# Reading a minibinder interface on a VapC toxin

The starting design is an 83-residue minibinder that sits against a type II toxin-antitoxin system VapC family toxin from Actinomycetota.

Target sequence: MRLLVDTQVLIWEVLDPARLSPAASAAIDREIEDQEPLGVSAFSLVEIAYAVEKASNPMTSLDRDRILLLLRDAEAPFEVLPVDMAVAAQVGRVPRSANADPGDRIIVATVEVHGLGLISADRKIPGMTKQEVIW

Starting binder: EVRIQLDPEFLRVFGPPRLSPRHREIIERLASLLEQRIAVSEISDEQVRELLEVLRALARDEPKPIPRRVFEIKIAKLEARLA

In silico complex, binder last:
Amino acid sequence: MRLLVDTQVLIWEVLDPARLSPAASAAIDREIEDQEPLGVSAFSLVEIAYAVEKASNPMTSLDRDRILLLLRDAEAPFEVLPVDMAVAAQVGRVPRSANADPGDRIIVATVEVHGLGLISADRKIPGMTKQEVIW
Amino acid sequence: EVRIQLDPEFLRVFGPPRLSPRHREIIERLASLLEQRIAVSEISDEQVRELLEVLRALARDEPKPIPRRVFEIKIAKLEARLA
Repeated sequence: MRLLVDTQVLIWEVLDPARLSPAASAAIDREIEDQEPLGVSAFSLVEIAYAVEKASNPMTSLDRDRILLLLRDAEAPFEVLPVDMAVAAQVGRVPRSANADPGDRIIVATVEVHGLGLISADRKIPGMTKQEVIW
Repeated sequence: EVRIQLDPEFLRVFGPPRLSPRHREIIERLASLLEQRIAVSEISDEQVRELLEVLRALARDEPKPIPRRVFEIKIAKLEARLA
């Protein structure tokens, strides 16, 4: 495992991969060719559950089910990482973004604990960590 | 040891809107076998051919790269089993 994808990149890779940047798409393809699983935080599953519950959100329960089935499949190129004690303790060492998004700090803490690069389109994240951020 | 899994829910979620009666019958008959990760050596040659028929249809009709690749990997495992 060398890279983690954030929640939005996970959604796009499964449901609408044309939304990925050329660099993000190339990085994902390289990991799959090298048989390296893409890391996914368990917190991303929580964010997807909340997204489906919002009345104005375009994500459907079918979209959620597609993502969850792939995350459970042994041939799918994903590995879910827990928000365990090591990750939770690291969150406090991650600089807060200007918008104070707890989800961003959890994702950054996860890549720091596991020594991973991150695929993210969020322009605030490169300033929060020394880990490689690809977009 | 080569192992395989195919959750029957893949047909509801990734399958075509109108599943053929034959493919539905195959999945319903084999559902309990495939819910768990199983060694391909424990699957009969006839069951392997039936699974290949369904998986090839799923892979052919799937526009999204990741689920299509998942089906292609399962196909390759079953083809090697019959070789």

Binder helix 1 lies along the target helix carrying R66, L69 and L70. Binder helix 4 meets the target's I32 and its acidic loop, D73 to P77. All structures and outcomes here are computed, and none has been checked by experiment.

Every substitution is in the binder. Each mutant is built on and compared with the working design, the best so far.

## Helix 1 and nearby loops

Binder R12 forms a salt bridge with target D65, and binder R37 rests on target A74. True or false: R12Q with R37K would favor binding.

Prediction: False; the pair would disfavor it. K37 still touches target A74, but Q12 has no steady partner. The lost charge pair may be responsible, though neither substitution is tested alone.

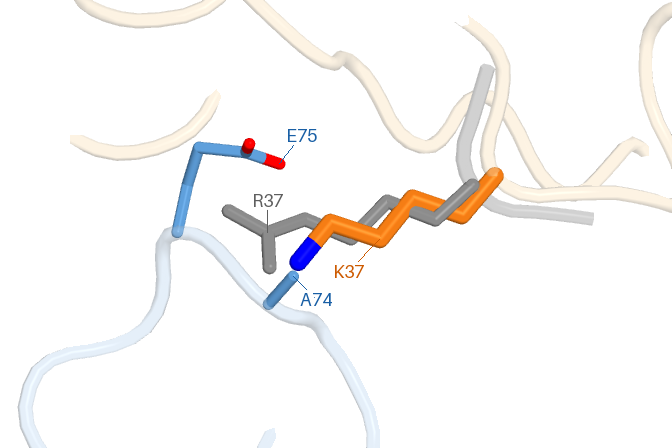
R37K near target A74 and E75, with the old side chain gray, the new one orange and target residues blue. In every panel, a dashed line is a polar contact in that particular model; the text follows the consensus of the predictions, so the two can differ.

Binder D7, in a loop, touches target L69 and pairs with target R72. What happens to affinity when D7N is introduced?

Prediction: Affinity falls. Neutral N7 loses the salt bridge and only grazes target L69, which probably explains the cost in this setting.

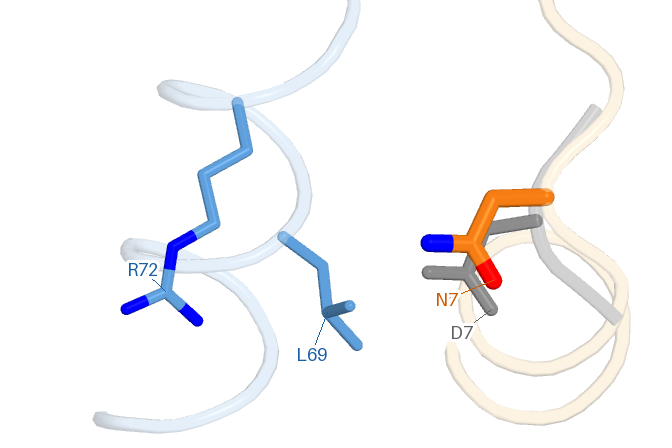
D7N beside target L69 and R72.

Binder E9, in helix 1, lies against target L69. How would you describe the impact of E9Y?

Prediction: Negative, most likely. Y9 keeps that contact and hydrogen-bonds to target D65, while binder K64 loses its bond to the backbone of target L15. A new hydrogen bond evidently need not improve the whole interface.

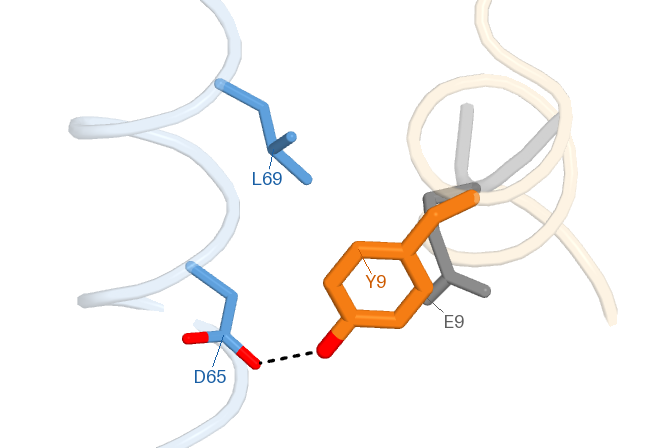
E9Y beside target D65 and L69.

## The loops and the nonpolar core

Binder Q5 skims target R72 to E75, and binder K64, also in a loop, touches target L15 and bonds to its backbone. Might the Q5D, K64V mutant bind more poorly?

Prediction: No; it should bind better. D5 hydrogen-bonds to the backbone of target A74 and, through its own backbone, to target E75, despite the like charge of target D73 nearby. V64 settles on target V14 and P17, a nonpolar patch suited to valine. Either could supply the gain, and both enter the working design.

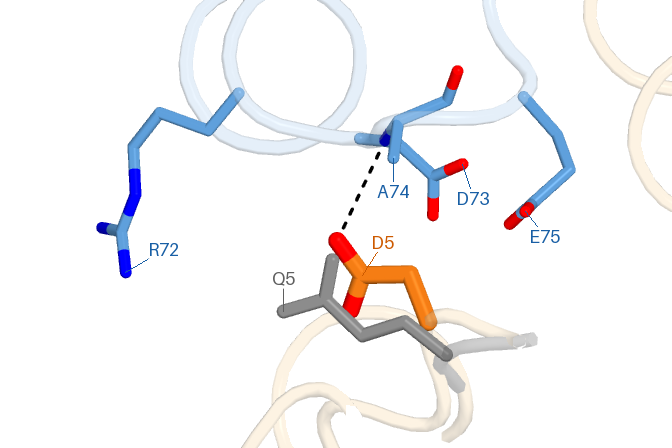
Q5D beside target R72, D73, A74 and E75.

Binder D5 now grips the acidic loop. In helix 1, V13 touches target D65, R66 and L69, and F14 touches target R66. Is combining D5Q, V13E and F14I harmful or helpful?

Prediction: Very harmful, apparently. Q5 bonds to the backbone of target R72 and A74 but loses the bond to E75. I14 stays on target R66, while E13 loses contact with target D65. An acid may fit poorly between that aspartate and a leucine, but the blame cannot be divided.

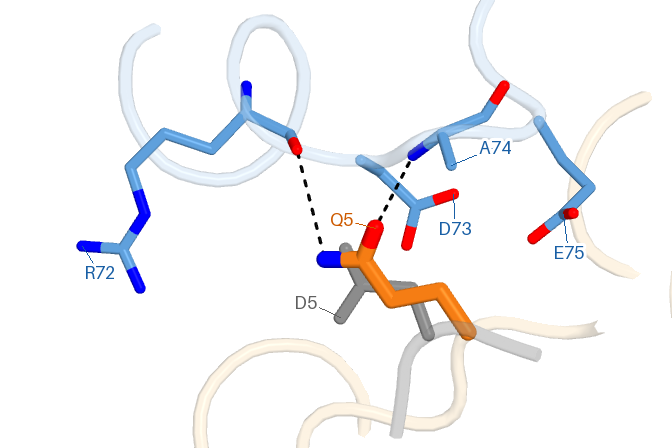
D5Q beside target R72, D73, A74 and E75.

Binder I4 brushes target E75, D7 pairs with target R72, and F10 lies on target L69, L70 and D73. True or false: I4H, D7Q and F10R together would favor binding.

Prediction: False; they would strongly disfavor it. The model cannot place this mutant reliably, so its contacts are unknown. Putting a charge against two leucines is one plausible cause.

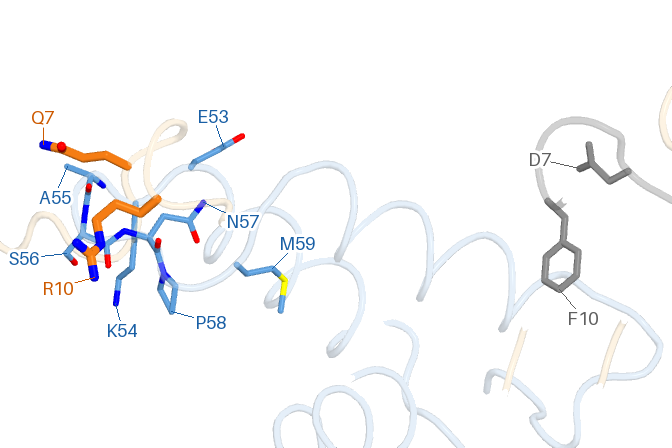
F10R and D7Q, with the mutant overlaid on the earlier pose and target E53 to M59 drawn.

Binder V13 sits on target D65, R66 and L69. In helix 4, P65 grazes target P17, and V70 touches target E75 and A76. What happens to affinity with V13Y, P65L and V70M?

Prediction: Affinity falls sharply. L65 reaches target D29 and I32, and M70 spreads across target L70 and the acidic loop. However, Y13 loses the backbone hydrogen bond to target R66, and binder F10 leaves target D73. The larger side chains may disturb the fit.

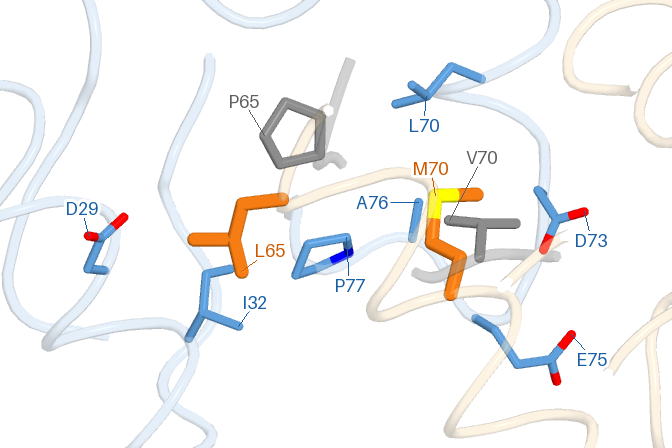
V70M and P65L with target D29, I32, L70, D73 and E75 to P77.

Among the binder's loop residues, D7 pairs with target R72, L19 has no steady partner, and R37 touches target A74. How would you describe the impact of D7N, L19I and R37P?

Prediction: Positive, most likely. None of the new residues holds a steady target contact, although binder P67 returns to target L70. The contacts do little to explain the gain; proline might stiffen its loop. D7N was unfavorable alone in the starting design, so context appears to matter. All three join the working design.

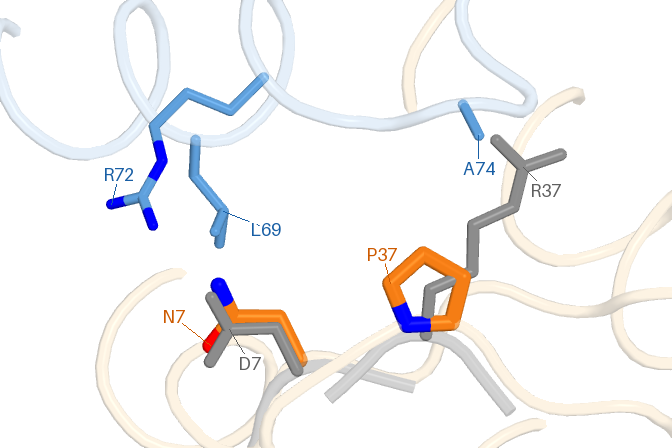
D7N and R37P with target L69, R72 and A74.

## Around the target's acidic loop and R66

Binder D5 bonds to target A74 and E75, while binder K74, in helix 4, forms salt bridges with target D73 and E75. Might the D5N, K74S mutant bind more poorly?

Prediction: Yes, much poorer binding is expected. N5 only brushes target A74, and short, neutral S74 has no steady contact. Two holds on the same loop disappear together, and either loss could matter.

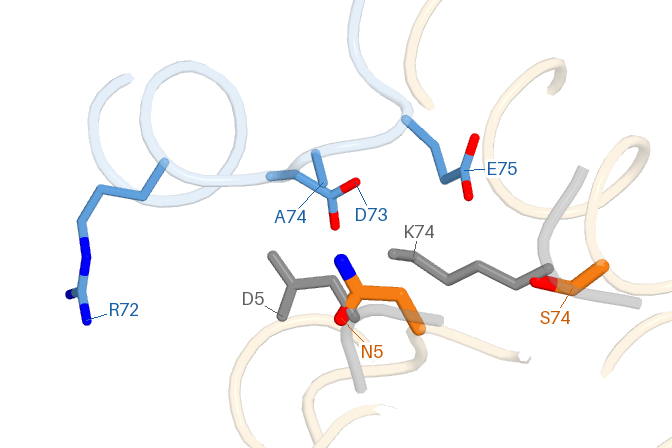
D5N and K74S with target R72, D73, A74 and E75.

Binder P16, in the loop after helix 1, has no steady target contact. Is P16E harmful or helpful?

Prediction: Helpful, apparently. E16 gains a backbone hydrogen bond to target R66. Removing proline's ring may let the loop adopt a better shape, so the benefit need not come from the charge. P16E joins the working design.

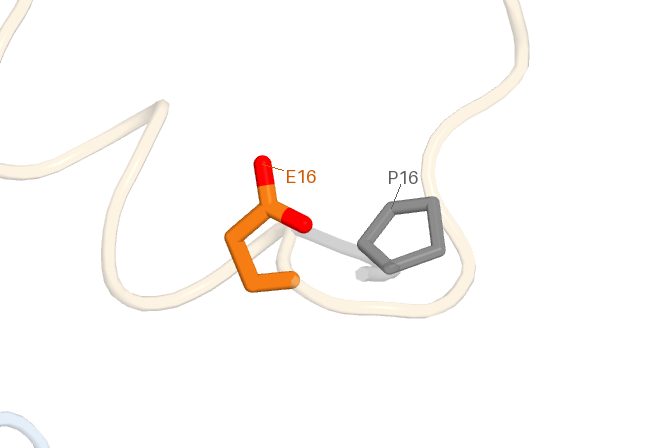
P16E, with no target residue close enough to be drawn.

Binder I4 lightly touches target E75, and binder K74 bridges target D73 and E75. True or false: I4P with K74P would favor binding.

Prediction: False; it would strongly disfavor it. No dependable pose emerges. Proline at 74 removes the positive charge and may distort helix 4, though I4P could also contribute.

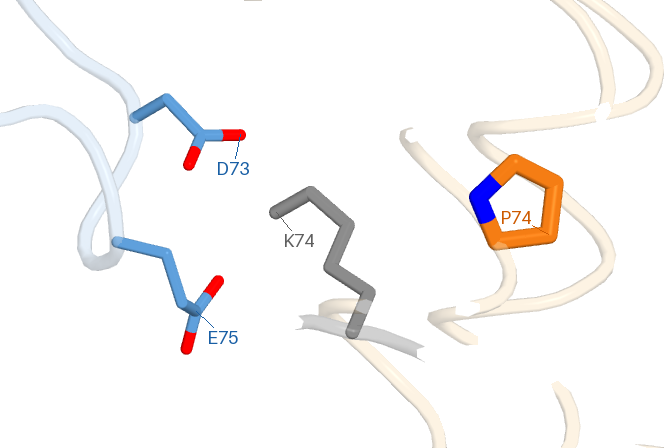
K74P, with the mutant overlaid on the earlier pose beside target D73 and E75.

Binder F10 covers target L69, L70 and D73. What happens to affinity when F10Y is introduced?

Prediction: Affinity falls. Y10 keeps target L69 and hydrogen-bonds to target D73, but leaves target L70. Binder D5 also loses its bonds to target A74 and E75. Accommodating the hydroxyl seems to cost more than its bond returns.

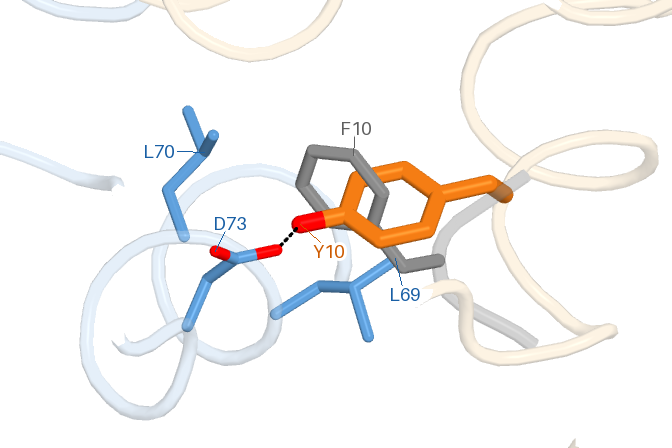
F10Y beside target L69, L70 and D73.

In helix 4, binder R69 rests on target I32, and K74 pairs with target D73 and E75. How would you describe the impact of R69L with K74M?

Prediction: Strongly negative, most likely. L69 of the binder barely reaches target I32, M74 only grazes target D73, and binder D5 loses target A74. Methionine has much of lysine's length without its charge, which suggests that charge matters, although R69L is also present.

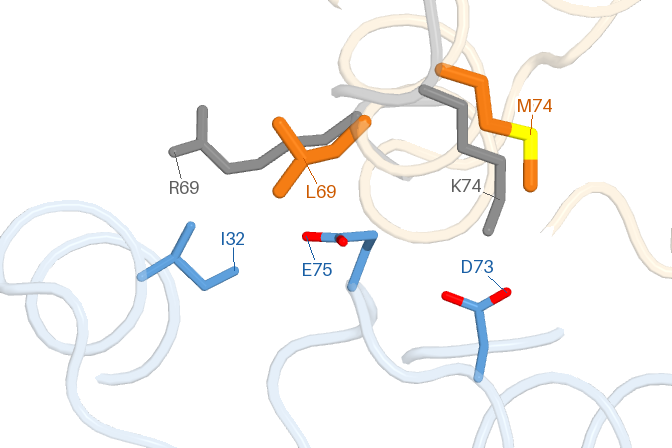
K74M and R69L with target I32, D73 and E75.

## The helix 1 face and its neighbors

Binder V13 touches target D65, R66 and L69, and binder V64 touches target V14 and P17. Might the V13D, V64F mutant bind more poorly?

Prediction: Yes, far poorer binding is expected. D13 gains a salt bridge with target R66 but loses contact with target D65. F64 trades target V14 for L15 while keeping P17. Burying an acid, adding bulk, or both may outweigh the new bridge.

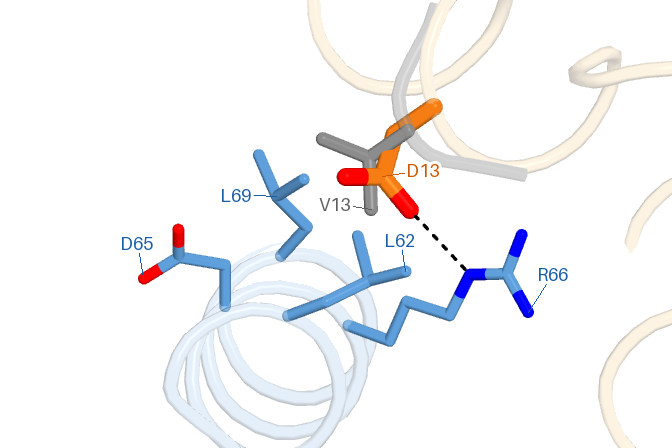
V13D with target L62, D65, R66 and L69.

Binder E9 touches target L69, F14 touches target R66 and L70, and R69 touches target I32. Is combining E9F, F14W and R69N harmful or helpful?

Prediction: Harmful, apparently. F9 stays on target L69, and W14 adds target V14 and a backbone hydrogen bond to target R66. N69, however, no longer holds target I32. That loss may offset the gains, but no substitution is isolated.

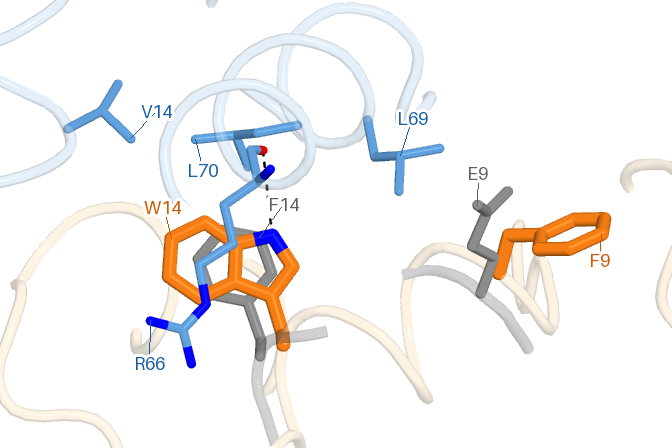
F14W and E9F with target V14, R66, L69 and L70.

Binder F10 lies on target L69, L70 and D73, F14 on target R66 and L70, and P67 on target L70. True or false: F10S, F14Y and P67I together would favor binding.

Prediction: False; they would disfavor it. Y14 bonds to the backbone of target R66 and L70, and I67 keeps target L70. But S10 scarcely meets target L69, and binder V13 and E16 lose their bonds to target R66. Serine probably leaves the leucines poorly covered.

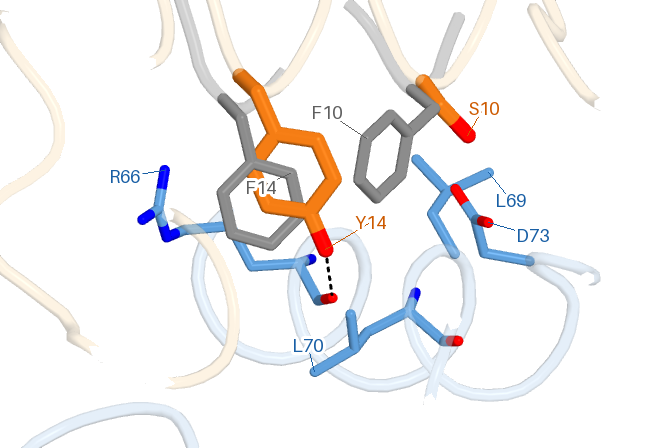
F14Y and F10S with target R66, L69, L70 and D73.

Binder F10 contacts target L69, L70 and D73, R69 contacts target I32, and K74 bridges target D73 and E75. What happens to affinity with F10Y, R69M and K74L?

Prediction: Affinity falls sharply. Y10 again gives up target L70 and bonds to target D73, M69 shifts to target P77, and L74 has no steady partner. The drop exceeds that of F10Y alone, pointing to the helix 4 substitutions and plausibly the lost salt bridges.

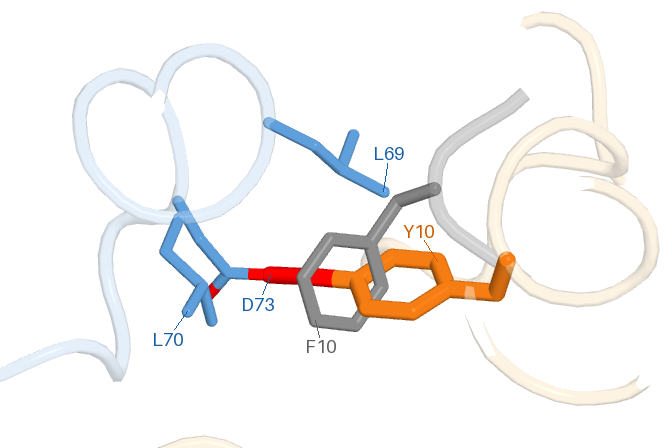
F10Y with target L69, L70 and D73.

## What this target wants

The best design carries Q5D, D7N, P16E, L19I, R37P and K64V. Its interface is modelled with confidence, and it is predicted to bind far better than the start.

Final binder: EVRIDLNPEFLRVFGEPRISPRHREIIERLASLLEQPIAVSEISDEQVRELLEVLRALARDEPVPIPRRVFEIKIAKLEARLA

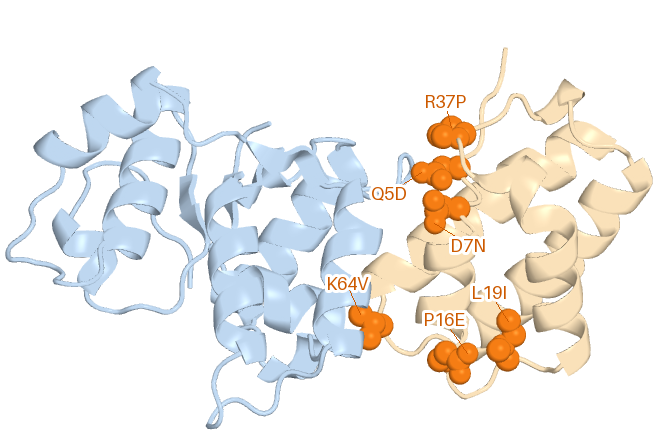
The final complex, with the target pale blue, the binder pale orange and side chains that differ from the start as orange spheres.

The predictions favor a nonpolar helix 1 face over target R66, L69 and L70, with phenylalanine at binder 10 and 14 and compact valine at 13. Binder V64, I66, P67 and R69 extend the packing across target V14, P17, F78, L70 and I32.

At the target's acidic loop, they favor lysine at binder 74, with binder K77 also pairing with target E75, and aspartate at binder 5 for backbone hydrogen bonds. Every mutant lacking K74 is predicted to be far worse, though each carries other substitutions. At binder 16, glutamate is favored over proline, possibly for backbone freedom.

The predictions argue against polar groups at binder 10, acids or bulk at 13, and losing the charge at 74. Apart from F10Y, that evidence comes from combined substitutions. They also caution against adding a hydrogen bond or salt bridge at the expense of existing packing.